Target: tail tube protein from Diaporthe.

Target sequence: MVKPSNLYAAMASTIQTFFADYDRAPDDGPSVLSNTLTPGCRRYLRPYTFTDALGFPRDFFFNNTAYEAGIASELSVTQTANWTVLFTSIDVQNLKASAFSEYRVSLCGTGEYLVEVSWFWDFTEDGKKIWNIIEVLEPITTLNYSAQAVEIAASGQTC

Starting minibinder sequence: DEKEERVREYLLKILKDFFDAGIITEEDYEELKERVINNSGRKLYGLWWYLQGVAAKKAEENQ

Co-folded model of the target and the binder:
């Protein structure tokens, strides 16, 4: 049995690694984004105003390989990207955590976009892996930069 | 709109590549192709991530 103080530390370390993996993905490949995830982890994007606008079924989720493929495509047109975590809240008793973060991204040939993103995670009993993610993105900026990203990809422009 | 048509052609190429590689079935290919042809604006642009996700899931299922 993992004691609460050890479990809190494990969950906190897992979250820290989760965000650090985004920093590593451009160099090490998008598969590092699954290092803190169980093989069956489900990633849900929200809000529904965002996913509806993109034509996703509301029950759609990204499994690990689907998310890695999408990230690989986006990274091909990304000049810079940076996550800043403003605060995290860990609920050890229920094996859940949340965070509020800022994602700053510049695409090839563009200025910087700032997207506010809230995260909700469910953890395995040892706190070392995440099995469910709800990612809540500010929808207006995300829709705008996502449209520009695919336009850049379609044009063949590179950084 | 020239930008939108460039995106449409790009997405059709990606989708064709998935089908030619055997990653998706003919049924999936025709369904997704219809969505690329018939959507516009944000619903068209959103297919970039959506197609990647669908293809990856299908590739895992078809192993």

All structures and binding effects described here were computed, not measured.

The first mutant, R6E/V7L/Y10I, changed binder helix 1, where R6 lay against target A154 and S155, V7 against target V150 and E151, and Y10 against target A153 and A154. It was predicted to rank far below the starting design, which served as the reference. No reliable binding pose emerged, so contacts could not explain the loss or assign it to one mutation.

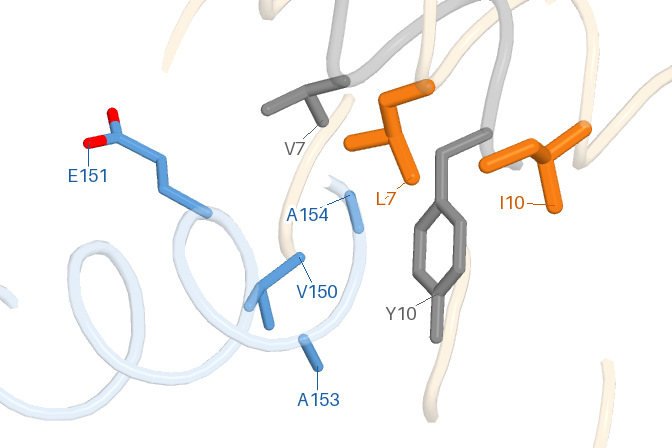
V7L and Y10I near target V150, E151, A153 and A154, with old side chains in gray, new ones in orange and target residues in blue. Throughout, dashed lines are the polar contacts of just the one model drawn; the description keeps to bonds found in a majority of the models.

R6Y put an aromatic ring in place of the arginine beside target A154 and S155. No effect on affinity was expected, and the reference was kept. The tyrosine only grazed target A154, suggesting that the arginine's contacts had contributed little.

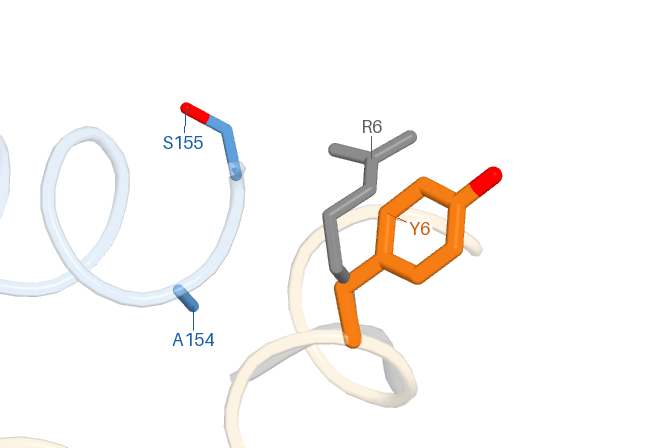
R6Y beside target A154 and S155.

R35S/K43I/W48L replaced R35 and K43, which hydrogen-bonded to the target backbone at G55 and D52 respectively, and W48, which rested on target S73, A149, V150 and A153. This mutant was expected to bind much more weakly than the reference. Both hydrogen bonds disappeared and the leucine reached only target S73 and V150. Any of these losses could have mattered, and a new bond from binder W49 to the backbone of target G70 apparently did not compensate.

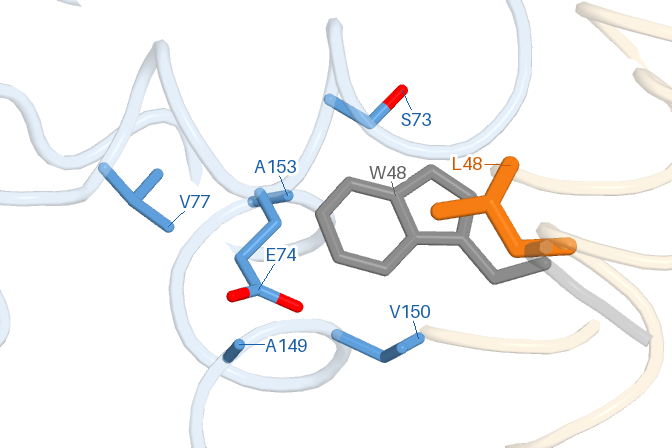
W48L among target S73, A149, V150 and A153.

V7W enlarged the valine that sat against target V150 and E151. The predictions placed it far below the reference. The binder could not be positioned with confidence, perhaps because an indole was too bulky to fit against this target helix.

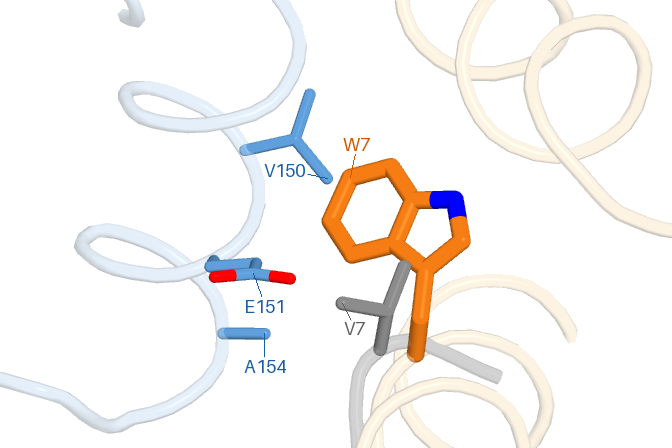
V7W next to target V150, E151 and A154.

G46Y added a side chain in binder helix 3, where glycine had only brushed target L54 and F56. Predicted affinity was essentially unchanged, and the mutation was not kept. The tyrosine contacted target L54, L143 and A147 and hydrogen-bonded to the L143 backbone. Losses nearby, including the bond from binder K43 to target D52, may have offset those gains.

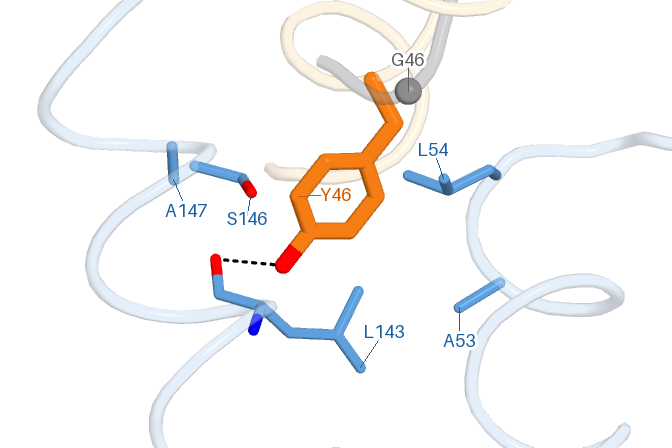
G46Y among target L54, L143 and A147.

R6M exchanged the arginine on target A154 and S155 for a flexible, uncharged side chain. The mutant was expected to bind more tightly and became the reference. Methionine kept those contacts and also reached target E151, probably lying along the helix more closely than the rigid tyrosine had.

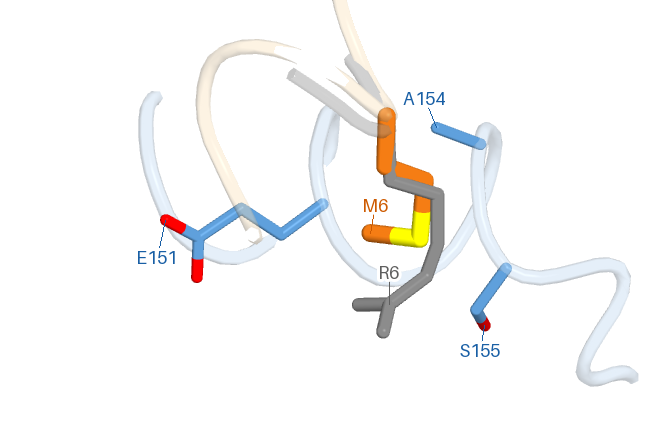
R6M alongside target E151, A154 and S155.

K3A/R42K/G53L was made on the R6M background, where K3 touched target E151, R42 touched target A53 and L143, and G53 scarcely met target A66. Its predicted rank was far below the reference. A3 still touched target E151, but K42 kept only target L143, and L53 met target F60 while binder Y50 lost it. The leucine may have displaced Y50, though its effect was not isolated.

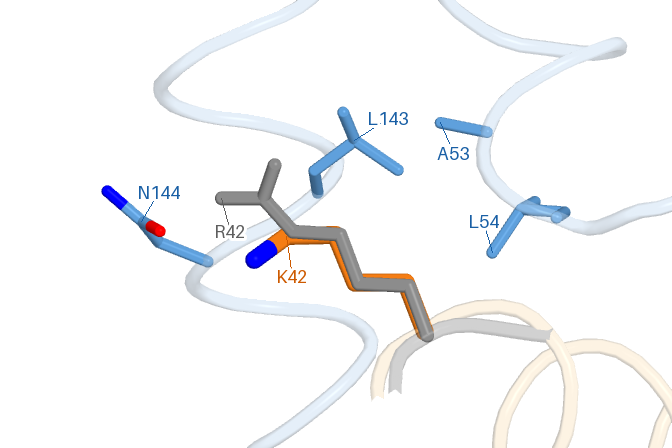
R42K near target A53, L54, L143 and N144.

W48Y put a smaller aromatic at the site formed by target S73, A149, V150 and A153. The modelled effect on affinity was detrimental. Tyrosine lost target A149 and probably filled the site less completely, which a new salt bridge between binder K3 and target E151 did not appear to make up for.

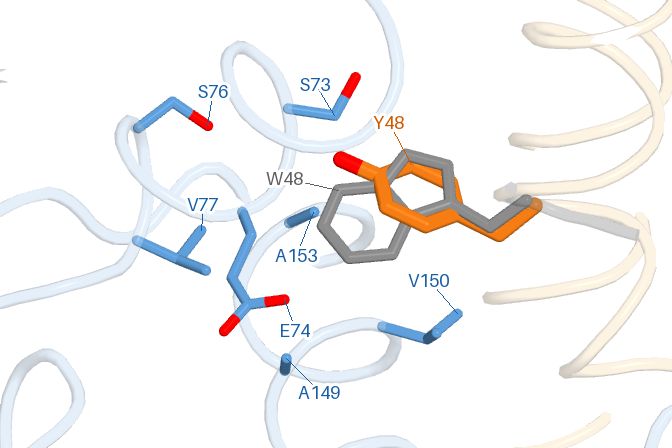
W48Y with target S73, A149, V150 and A153.

K3S/Y10Q/K43E altered K3 on target E151, Y10 on target A153 and A154, and K43, which bonded to the target backbone at D52 and, through its own backbone, at A53. Much weaker binding than the reference was expected. There was no dependable pose to interpret, although glutamate cannot donate a hydrogen bond to a backbone carbonyl as lysine can, and might be repelled by target D52.

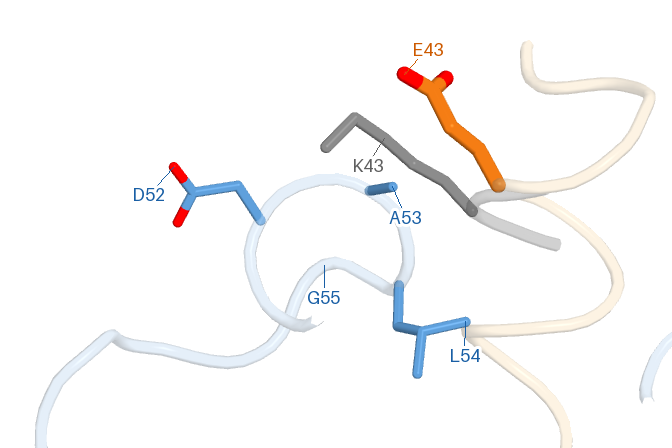
K43E beside target D52, A53, L54 and G55.

K43M kept a long side chain but removed the amine that bonded to the backbone of target D52. The binder was predicted to rank below the reference. Methionine leaned on target G55, and the bonds to target D52 and A53 were gone. This exposed backbone seemed to prefer a polar partner, even though binder W49 gained packing on target F62, Y67 and I71.

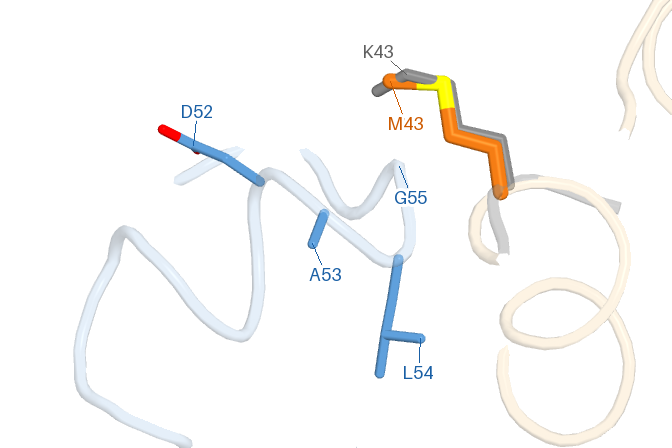
K43M beside target D52, A53, L54 and G55.

W48I replaced the indole lying across target S73, A149, V150 and A153 with a branched aliphatic group. The computed effect on affinity was strongly detrimental. Isoleucine touched only target V150, and the hydrogen bonds from binder K43 to target D52 and binder Q52 to target S73 were lost. Hydrophobicity without the ring's breadth was apparently insufficient.

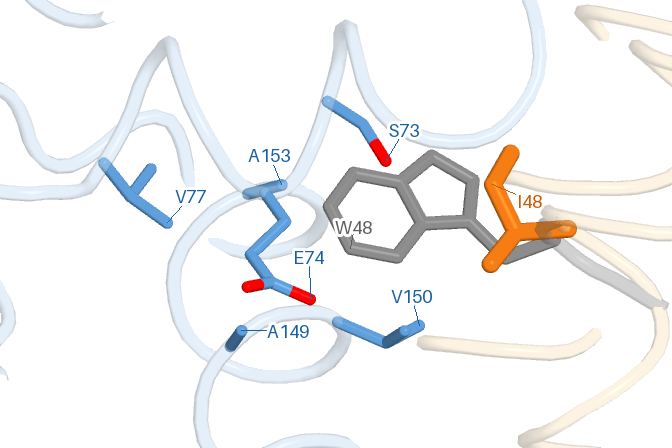
W48I among target S73, A149, V150 and A153.

M6Y/G46I/W48H changed M6 on target E151, A154 and S155, G46 near target L54 and F56, and W48 in its site between target S73 and V150. The mutant was expected to bind far more weakly than the reference. Its placement was too uncertain to yield contacts. A smaller, more polar ring at binder position 48 was a plausible cause, but the other mutations could also have contributed.

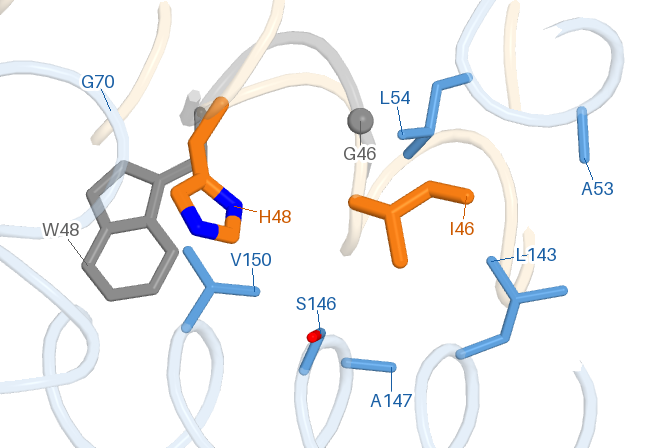
W48H and G46I with target L54, G70, L143, A147 and V150.

K3R/K43R/V54A replaced the lysines at target E151 and at the target D52 and A53 backbone, along with a valine in marginal contact with target F60. It ranked below the reference in the predictions. R3 still touched target E151, R43 retained the bond to target D52 but not A53, and binder A54 had no persistent contact. These modest differences did not clearly explain the decline.

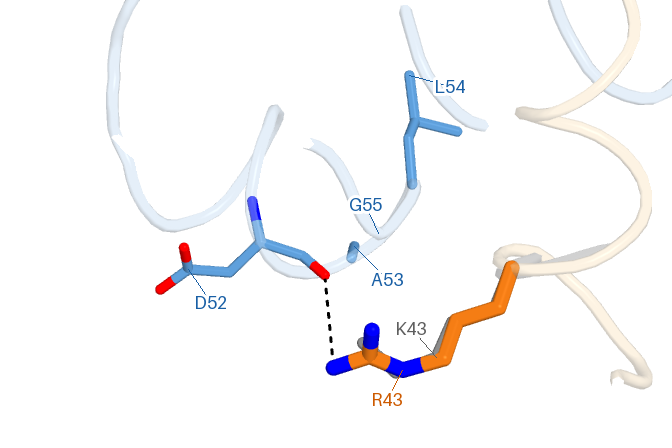
K43R near target D52, A53, L54 and G55.

R35E/Q52N/K57F changed hydrogen-bonding residues: R35 bonded to the backbone of target G55, Q52 to target S73, and K57 to the backbone of target F61. The predicted effect on affinity was unfavorable. E35 made no lasting contact, N52 touched target A69, and F57 lay against target F60 and F61. The new packing probably did not repay the lost hydrogen bonds.

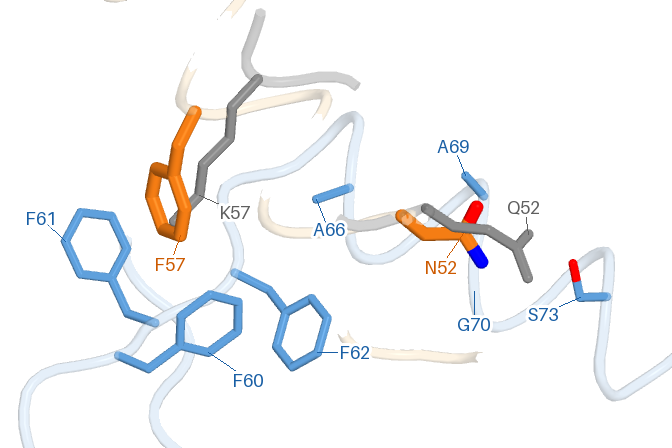
K57F and Q52N with target F60, F61, A69 and S73.

Y10F/R42F/Y45R altered Y10 on target A153 and A154, R42 on target A53 and L143, and Y45, which lay along target A147, V150 and E151 and hydrogen-bonded to that glutamate. Tighter binding was expected, and this mutant, still carrying R6M, became the reference. F10 added target V150, F42 covered target L143 and A147, and R45 preserved the tyrosine's packing while forming a salt bridge with target E151. A ring on a nonpolar patch and a matched charge pair were both plausible sources of the gain.

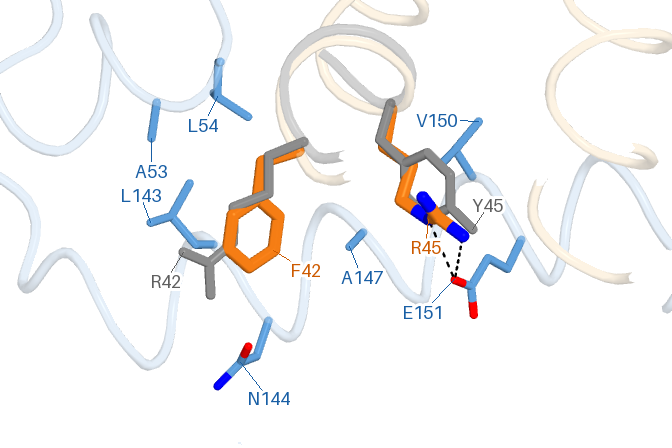
Y45R and R42F against target L143, A147, V150 and E151.

F42I swapped the ring on target L143 and A147 for a branched side chain. The binder was predicted to fall below the reference. Isoleucine kept those contacts and added target A53 and L54, so the contacts alone did not explain the result. A flat ring may simply have fitted better.

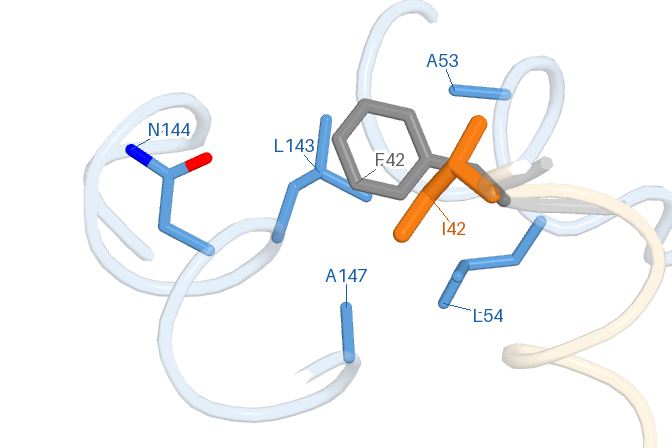
F42I among target A53, L54, L143 and A147.

W48N placed a small amide where tryptophan now contacted target S73, E74, A149, V150 and A153. The modelled cost in affinity was large. Asparagine reached only target V150, binder F10 lost that same residue, and binder Q52 lost its bond to target S73. As with the other smaller replacements, the site was probably left underfilled.

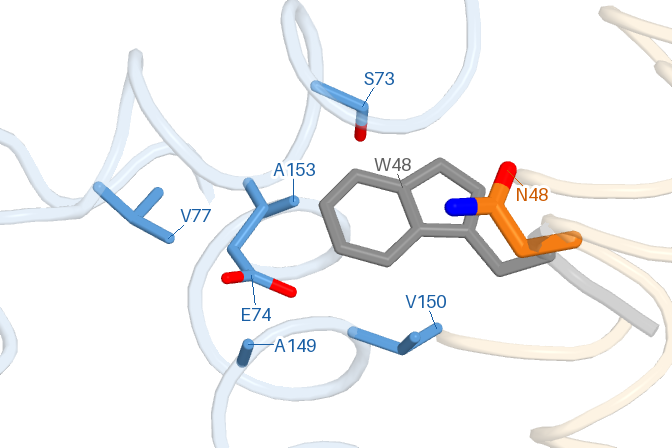
W48N with target S73, E74, A149, V150 and A153.

F10Y restored the hydroxyl on the ring facing target V150, A153 and A154. The mutant was expected to bind about as tightly as the reference, which was retained. Tyrosine made the same contacts, suggesting that the earlier gain had come from R42F, Y45R or both.

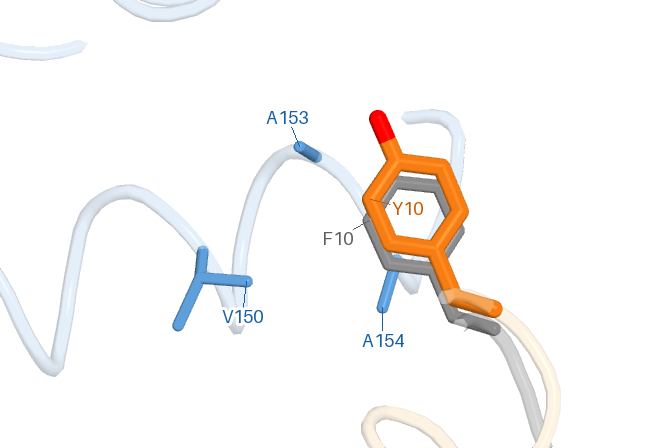
F10Y facing target V150, A153 and A154.

The best design overall was R6M/Y10F/R42F/Y45R. It had a confidently modelled interface and was predicted to bind far better than the starting design.

Final sequence: DEKEEMVREFLLKILKDFFDAGIITEEDYEELKERVINNSGFKLRGLWWYLQGVAAKKAEENQ

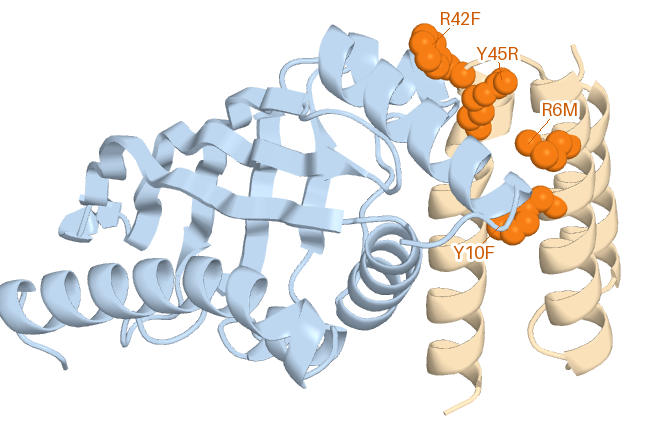
The final complex, with the target in pale blue, the binder in pale orange and side chains that differ from the start as orange spheres.

The predictions favored a binder that covered the target helix from L143 to S155 with well-fitted, largely nonpolar surfaces. The clearest preference was for tryptophan at binder position 48, spanning from that helix to target S73 and E74. Around it, they favored methionine at 6, a compact valine at 7, phenylalanine or tyrosine at 10, and phenylalanine at 42 together with arginine at 45 opposite target E151. Lysine was preferred at 43, facing the backbone of target D52.

The favored design also kept hydrogen bonds from binder R35, Q52, K57 and E60, and aromatic packing from binder W49 and Y50 around target F56, F60, F62 and Y67, though none of these binder residues was mutated alone. The predictions argued against shrinking W48, putting a bulky ring at 7, replacing F42 with isoleucine, and trading hydrogen bonds to the target backbone for nonpolar contact.